Nanobody variants against the phosphate import ATP-binding protein PstB

The nanobody covered a surface of PstB, from the Streptococcus dysgalactiae group, formed by a strand, parts of two helices and the adjoining loops. The structures were all predictions, and each judgement of binding came from scoring a modelled interface, not from measurement.

Target sequence, possibly a single domain: MEILTLSHYQLEVGGNLLLSINQLHLHQGDKVFLIGDNGSGKTSFLQTLIGERRSYQGQLSLHSDVAYLPQLQAAQNQSGGEKVMASLKVLFQKNASLLILDEPSSHLDKANQKWLIHQLKRYRGTLLVVSHDRYLMNQIAQQIWAIEKQDIKVYQGNYDAYRQVKELEMQKQLLKRLTISVR

Starting nanobody: EVQLLESGGGLVQPGGSLRLSCAASGRTFGLSAMGWFRQAPGKGREFVATIRVKSRNTYYGDSVKGRFTISRDNSKNTAYLQMNSLRAEDTAVYYCAALDKPFVISRNPSFYDYWGQGTQVTVSS

A model of the two together, with the target as the first chain:
């Protein structure tokens, strides 16, 4: 069952076009990690999905309960890891059908990262996570959504599978250039 | 530690209009959404509408879409439900509800952290 559909979606932030997505779908039960360079629009994209940002054009349809962990900034008088853990415990207790997490492992020690992985493996809903944590992606992801040229490309599998596909794509492009050059 | 107080319920004829208010007090700065549910006799609580505090995005139940409008006055911490074209099946106790952070969007009443006492709306000839 499709729970998120984007069609001709365009995201602008501060007058800059960050994303232009012709078609993208999220299905119930998908375990997706979104990756991309800093400033590519990852957090702003999540904000449009949950209705906290309206600076987009095109069609966005979301049919799910959502629990959302925003990207947390460290408070000067509180550990960032403690804040993230407290929020995660509340989010898992809500047991939403879609869980959206923005950099959930950034401030976690090794024991808490292990706890998070255990919780995510037990979670039966749909998952959309922004993270740079390759280990977390390899343990949990079933798809990688990669921001490339202002679009989101979908790759099946975890981060290691994504890298293997990207390496093969680069080898094929190099071979094409070499073939053209020889002629 | 958020209190919700509904007002505006009453008796109204079919096709008529009614406006419900829900005033939030206490530690309201943590609220992410306010909304309305209703409960007819012998039935569970039905999602009516919700509004996000920051973005003001609105969401409606299928049975009320196009007839009801939810809004919020941030300066008064008050949500409003404008109910137009009322029908007999709209008869219910209407409950105001509010969500605390973190941000959650849900039609499921179990997600809502705070609840009002309810106000009766009766649509009858």
């Amino acid at each position: 069952m499709e729970i998120l559909t984007l069609s001709h979606y365009q995201l602008e932030v501060g007058g800059n076009l960050l994303l232009s997505i012709n078609q993208l779908h999220l299905h119930q039960g998908d375990k997706v990690f979104l990756i991309g360079d800093n400033g590519s629009g990852k957090t702003s994209f999540l904000q449009t999905l949950i209705g906290e940002r309206r600076s987009y054009q095109g069609q966005l349809s979301l049919h799910s309960d959502v629990a959302y962990l925003p990207q947390l900034q460290a408070a000067q008088n509180q550990s960032g890891g403690e804040k993230v853990m407290a929020s995660l415990k509340v989010l898992f207790q809500k047991n939403a059908s879609l869980l959206i997490l923005d950099e959930p492992s950034s401030h976690l020690d090794k024991a808490n990262q292990k706890w998070l992985i255990h919780q995510l493996k037990r979670y039966r809903g749909t998952l959309l996570v922004v993270s740079h944590d390759r280990y977390l992606m390899n343990q949990i992801a079933q798809q990688i959504w990669a921001i490339e040229k202002q679009d989101i490309k979908v790759y099946q599998g975890n981060y290691d599978a994504y890298r293997q596909v990207k390496e093969l794509e680069m080898q094929k492009q190099l071979l094409k250039r070499l073939t053209i050059s020889v002629r | 530690e958020v209190q919700l107080l509904e007002s505006g319920g009453g008796l109204v004829q079919p096709g008529g209009s009614l406006r419900l208010s829900c005033a939030a007090s206490g530690r309201t700065f943590g609220l992410s959404a306010m909304g309305w549910f209703r409960q007819a006799p012998g039935k569970g609580r039905e999602f009516v509408a919700t509004i996000r505090v920051k973005s003001r995005n609105t969401y409606y139940g299928d049975s009320v879409k196009g007839r009801f409008t939810i809004s919020r006055d941030n300066s008064k911490n008050t949500a409003y439900l404008q109910m137009n074209s009322l029908r007999a099946e709209d008869t219910a106790v209407y409950y105001c509800a509010a969500l605390d952070k973190p941000f959650v969007i849900s039609r499921n009443p179990s997600f809502y952290d705070y609840w009002g006492q309810g106000t009766q709306v009766t649509v009858s000839s």

Residues are numbered sequentially along each chain, not by an antibody scheme. At the start, binder CDR3 ran along the target strand V66 to Y68 and reached the flanking D65 and the helix bearing V90, L91 and K94. CDR2 lay against the target loop containing G51, E52 and R54. All mutations were in the binder, and each variant was compared with its parent, the best design up to that point.

(1) R56G+F111A altered R56 in CDR2, which only grazed target R54, and F111 in CDR3, which rested against target D65, K94 and A96 and hydrogen-bonded to K94 through its backbone. The result was a large predicted loss. The model could not place the variant reliably. Removing the aromatic ring was a plausible cause, although the pairing left this open.

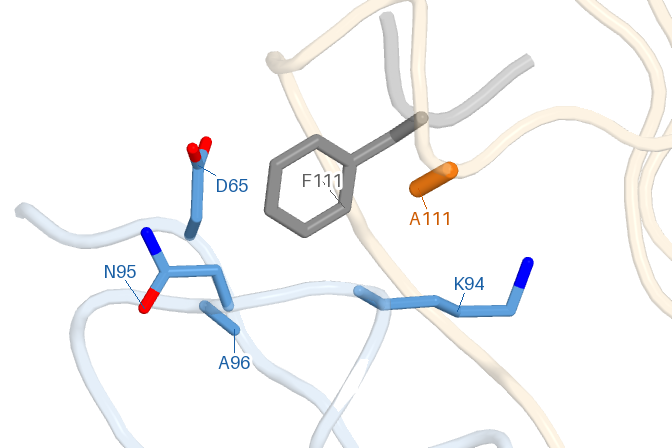
F111A beside target D65, K94, N95 and A96, with the old side chain gray, the new one orange and target residues blue. Only one of the repeated predictions is pictured each time, with dashes for its possible hydrogen bonds; the description keeps to bonds found in a majority of the models.

(2) I105L changed a CDR3 residue that touched target I50 and shared a backbone hydrogen bond with target V66. The variant was inferior by the score and had no dependable pose. Leucine matches isoleucine in size but branches farther from the backbone, so shape, or isoleucine's preference for an extended chain, may have mattered.

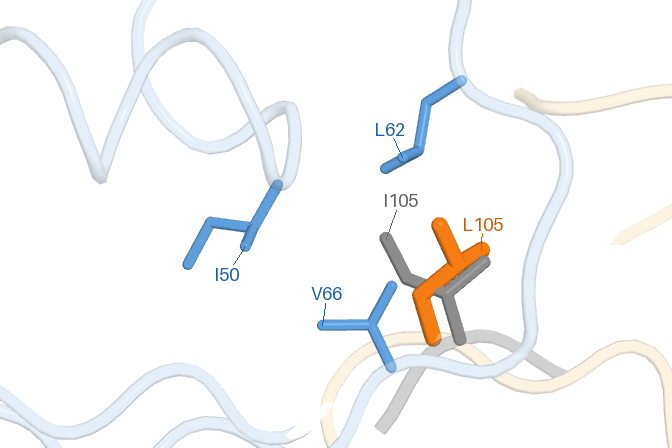
I105L near target I50, L62 and V66.

(3) S55W+S106H enlarged two serines. S55 lay against target E52 and hydrogen-bonded to G51 and R54, while S106 contacted and hydrogen-bonded to target D65. By the model, this variant was much less likely to bind. Its position was unresolved, and either ring might have crowded a space suited to serine.

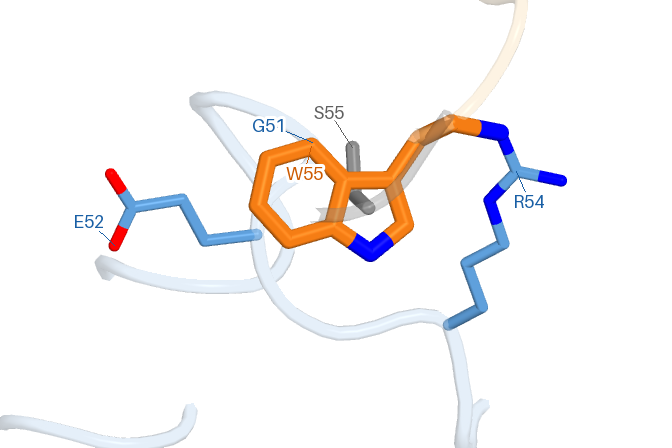
S55W with target G51, E52 and R54.

(4) Y59F+V104A removed the hydroxyl of Y59, in faint contact with target I50 and G51, and shortened V104, which sat against target A67. A predicted loss followed, with no trustworthy placement. Reduced nonpolar contact with the strand could explain it, but the hydroxyl's part was not separated.

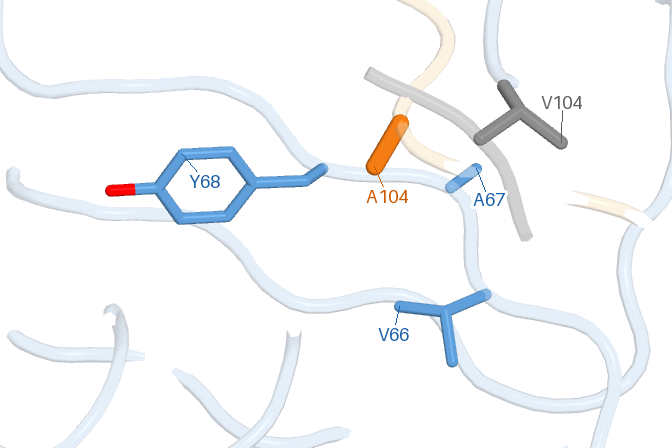
V104A alongside target V66, A67 and Y68.

(5) P102V replaced a CDR3 proline that leaned on V90 and L91 of the target helix. The variant was far superior by the score and became the parent. Valine kept those contacts and reached target S87. CDR2 also adjusted: binder R52 lost its salt bridge to target E52, N57 moved its hydrogen bonding from G51 to E52, and the T58 backbone bonded to target R54. Valine probably fitted the helix face better while freeing the backbone from proline's ring.

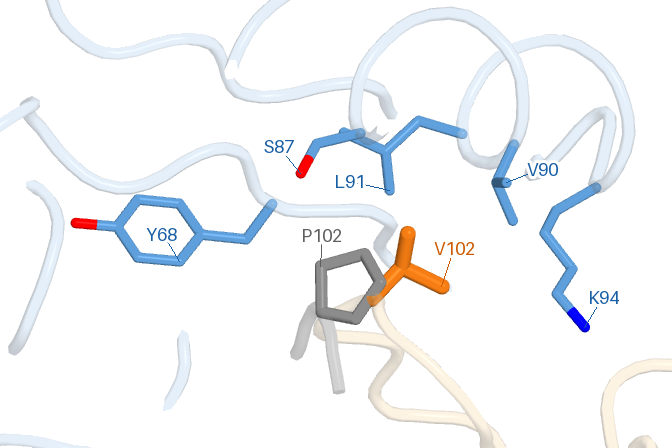
P102V among target Y68, S87, V90, L91 and K94.

(6) I105F+S106H put rings at neighbouring positions, where I105 made the backbone bond to target V66 and S106 the hydrogen bond to D65. The predicted loss was large, and no convincing complex emerged. Added bulk may have kept CDR3 from lying against the strand, though neither mutation could be blamed individually.

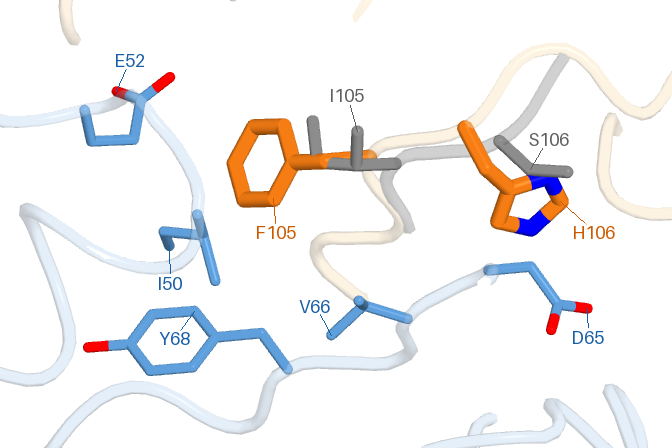
I105F+S106H with target I50, E52, D65, V66 and Y68.

(7) N57A+F103L trimmed N57, which touched and hydrogen-bonded to target E52, and F103, which contacted target I50, E52 and Y68 and paired with the Y68 backbone. The model rated this variant more likely to bind, and both mutations were carried forward. L103 retained only the backbone bond, and A57 scarcely reached the target. Binder Y59 lost a hydrogen bond to E52, while binder R52 regained its salt bridge there and bonded to the I50 backbone. Smaller side chains perhaps let the loops settle, but their contributions were not separable.

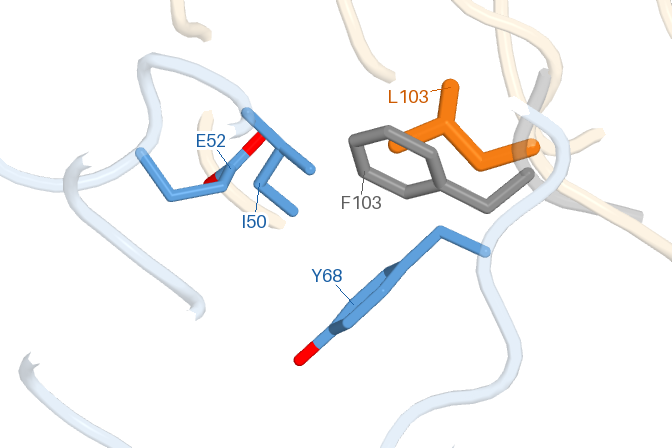
F103L next to target I50, E52 and Y68.

(8) V104W+F111Y enlarged V104, now against target A67 and K94, and added a hydroxyl to F111, which covered target D65, K94 and A96. The variant was far inferior by the score and could not be positioned with confidence. Both residues bordered K94, where there may have been little room for extra atoms.

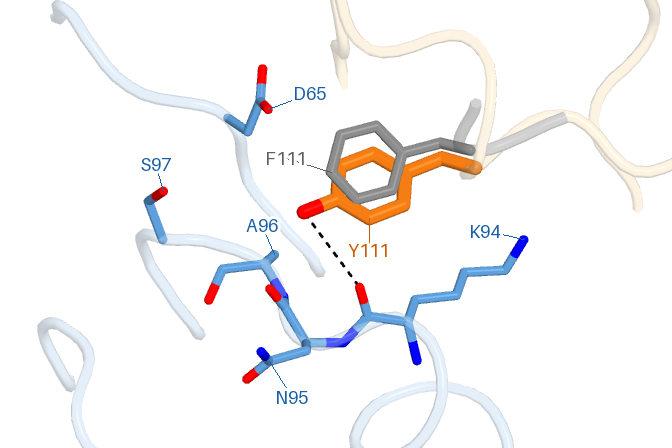
F111Y with target D65, K94, N95, A96 and S97.

(9) R52T+S55A removed polar contacts from CDR2. Binder R52 formed the salt bridge with target E52 and bonded to the I50 backbone, and S55 hydrogen-bonded to E52. The pair gave a predicted gain and became the parent. T52 had no persistent contact, A55 rested against E52, and binder I105 lost side-chain contact with target I50 and V66. The contacts did not explain the gain, although exposed polar pairs often contribute little because water competes for them.

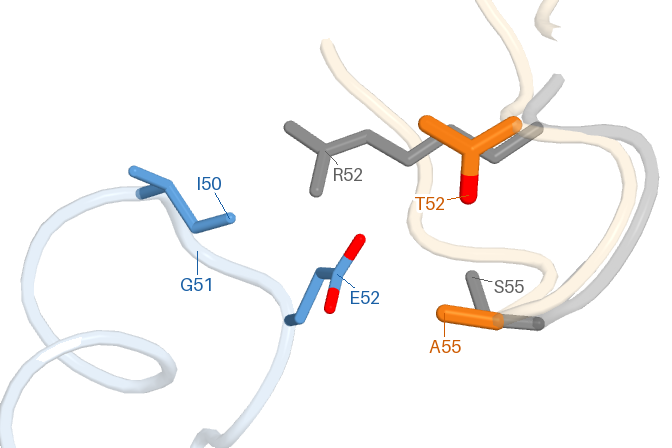
R52T+S55A opposite target I50, G51 and E52.

(10) T58I+Y59E changed T58, whose backbone bonded to target R54, and Y59, now hydrogen-bonded to the target I50 backbone. This variant was less likely to bind, by the model. Both bonds disappeared, with I58 just brushing R54 and E59 making no lasting contact, though A57 met target G51. A negative charge near target E52 may have been unfavourable.

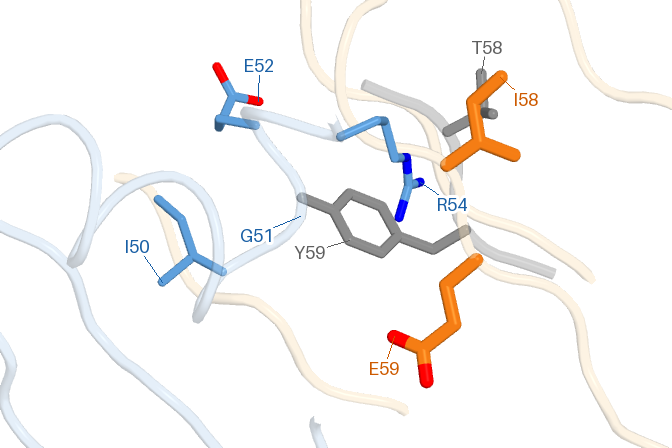
T58I+Y59E near target I50, G51, E52 and R54.

(11) I105T+S106T placed threonines at the positions bonded to the target V66 backbone and to D65. A large predicted loss resulted, leaving the pose undetermined. Threonine preserves isoleucine's branching and serine's hydroxyl, so those features together were evidently insufficient. Polarity at 105 or the extra methyl at 106 could have been responsible.

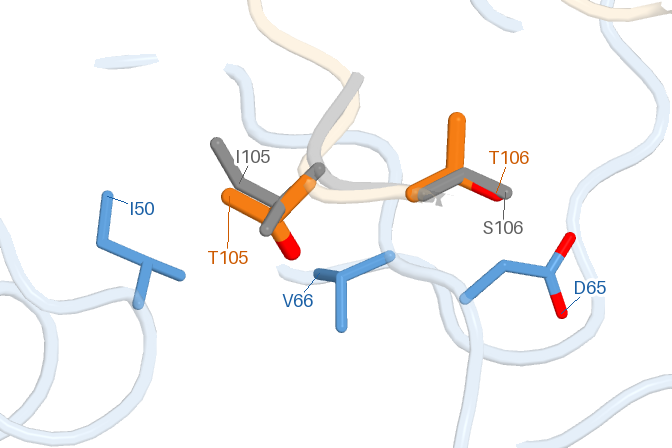
I105T+S106T beside target I50, D65 and V66.

(12) V104I+S106N modestly lengthened V104, against target A67 and K94, and S106, the partner of target D65. By the score the variant was far inferior, and the model found no reliable arrangement. That such mild changes cost so much suggested a close fit at one or both positions.

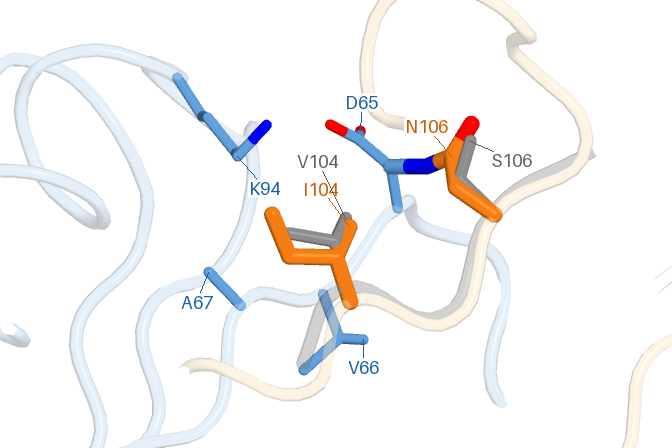
V104I+S106N with target D65, V66, A67 and K94.

(13) V102F introduced a ring where valine contacted target S87, V90, L91 and K94. The variant was much less likely to bind, by the model. The pose shifted, with F102 touching target L69, P70 and S87 and taking over the backbone bond to Y68 from L103. Binder T52 and K54 met target G51 and E52, while T58 and Y59 lost their bonds. The ring was probably too large for the valine site and displaced the strand pairing.

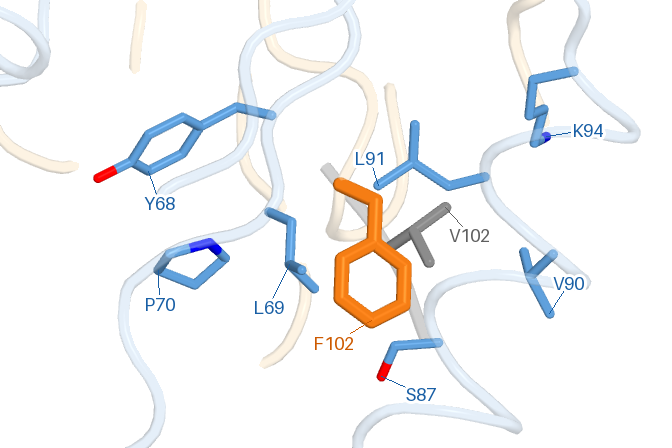
V102F amid target Y68, L69, P70, S87, V90, L91 and K94.

(14) V102W+I105D altered the same helix-facing valine and the isoleucine paired with target V66. Here the predicted loss was large, and no credible pose was obtained. Tryptophan may have exceeded the space at 102, as phenylalanine seemed to, and aspartate brought a negative charge close to target D65. Either might have sufficed.

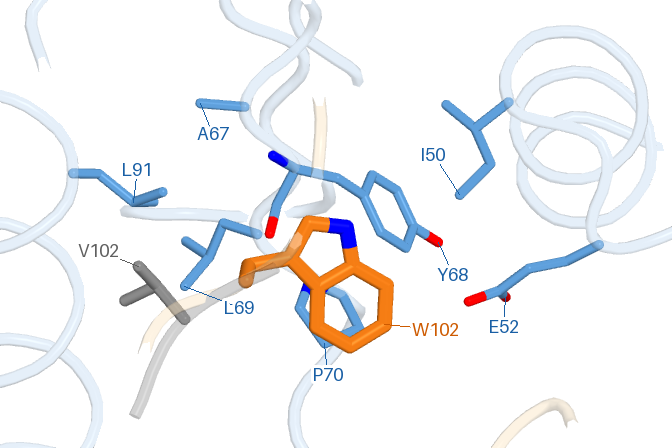
V102W laid onto the parent's pose, with target I50, E52, A67, Y68, L69, P70 and L91.

(15) Y59W+I105V exchanged the tyrosine bonded to the target I50 backbone and shortened the isoleucine paired with V66. The variant proved inferior by the score. W59 lay against target I50 and G51 without the hydrogen bond, while V105 kept its backbone bond. Valine was thus compatible with the pairing, and the cost could have come from its smaller size or from the bulkier ring at 59.

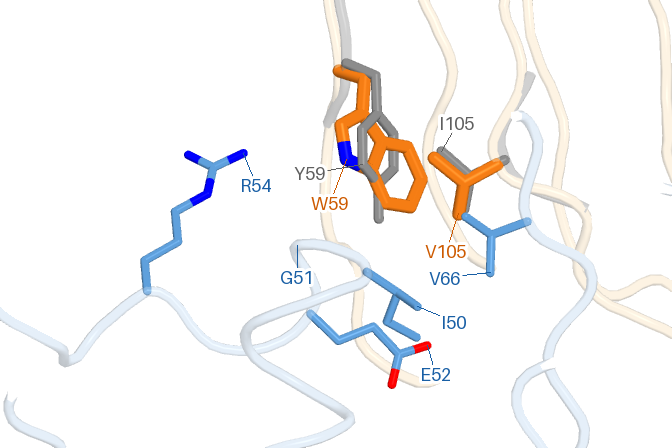
Y59W+I105V with target I50, G51, E52, R54 and V66.

(16) Y59Q+L99I changed Y59, with its bond to target I50, and L99 in CDR3, at the fringe of target K94. The predicted binding was essentially unchanged, and the parent was retained. Q59 made no stable contact, I99 stayed peripheral, and T58 lost its bond to target R54. Binder A57, K101 and L103 gained contact with target G51, V90 and Y68, respectively. The CDR2 bonds therefore seemed dispensable, or at least replaceable.

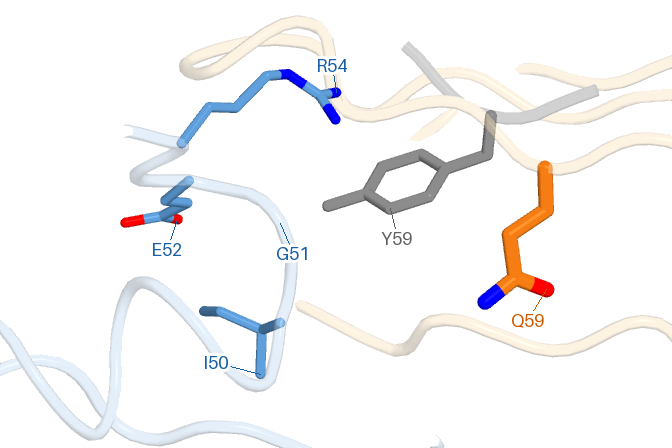
Y59Q near target I50, G51, E52 and R54.

(17) F111A, now alone, removed the ring covering target D65, K94 and A96. The model judged the variant far less likely to bind. A111 kept the backbone bond to K94 and I105 regained contact with target I50, but S106 left target D65 and T58 lost its bond to R54. The ring apparently both covered the target and braced the neighbouring part of CDR3, which could also account for the first variant's result.

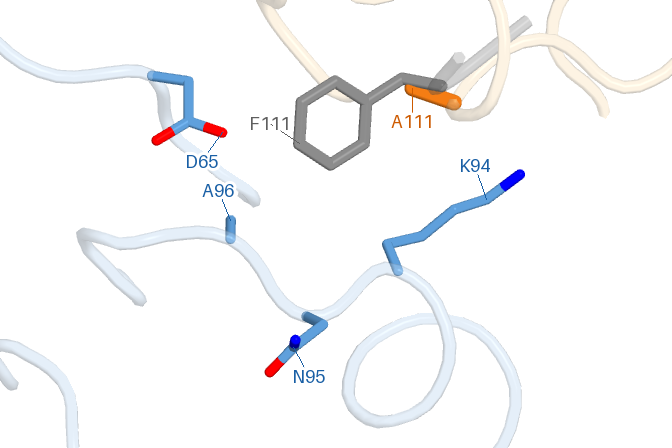
F111A against target D65, K94, N95 and A96.

(18) T58K+L103P replaced residues that bonded through their backbones, T58 to target R54 and L103 to Y68. The outcome was a large predicted loss. K58 only skimmed R54, and V102 lost contact with target K94, although P103 touched Y68 and kept a backbone bond to it. Proline lacks an amide hydrogen and may have strained the extended chain, while lysine may have been repelled by R54.

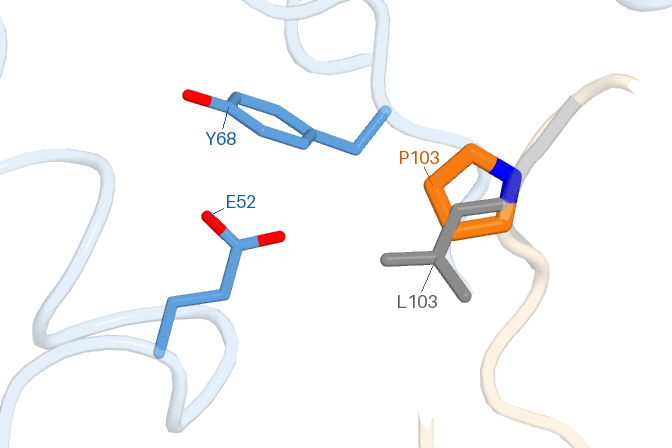
L103P beside target E52 and Y68.

The best design was the ninth variant, carrying R52T+S55A+N57A+P102V+F103L. It was far superior to the starting nanobody by the score, and its interface was modelled with confidence.

Final nanobody: EVQLLESGGGLVQPGGSLRLSCAASGRTFGLSAMGWFRQAPGKGREFVATITVKARATYYGDSVKGRFTISRDNSKNTAYLQMNSLRAEDTAVYYCAALDKVLVISRNPSFYDYWGQGTQVTVSS

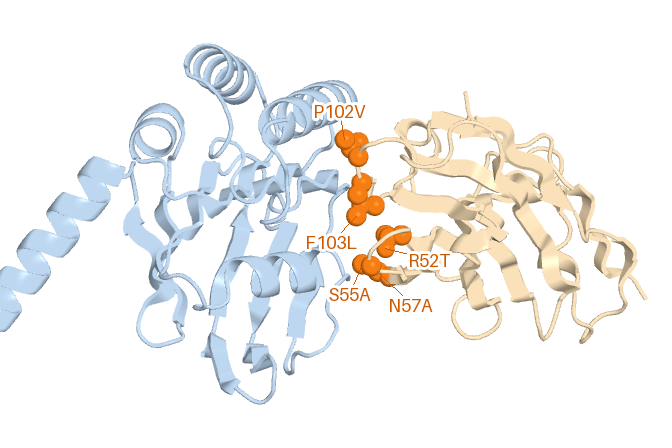
The whole final complex, with the target pale blue, the binder pale orange and side chains that differ from the start as orange spheres.

The predictions favoured an interface carried by CDR3, with the backbones of binder 103 and 105 paired to target Y68 and V66. Position 102 called for a compact nonpolar side chain, valine, against target S87, V90, L91 and K94, and position 111 for phenylalanine over D65, K94 and A96. Binder D113 supplied a salt bridge to K94 but was never varied. Leucine served at 103, and isoleucine was preferred at 105, where even leucine brought a predicted loss. Valine at 104 and serine at 106 were best retained, though they were only changed in pairs.

At the target loop around E52, the predictions favoured small, uncharged residues at binder 52, 55 and 57, and did not require a salt bridge. The changes to avoid were an aromatic ring at 102 and removal of the ring at 111 and, on the weaker evidence of paired mutations, proline at 103, added bulk at 104 to 106, polar side chains at 105 and charges at 58 or 59.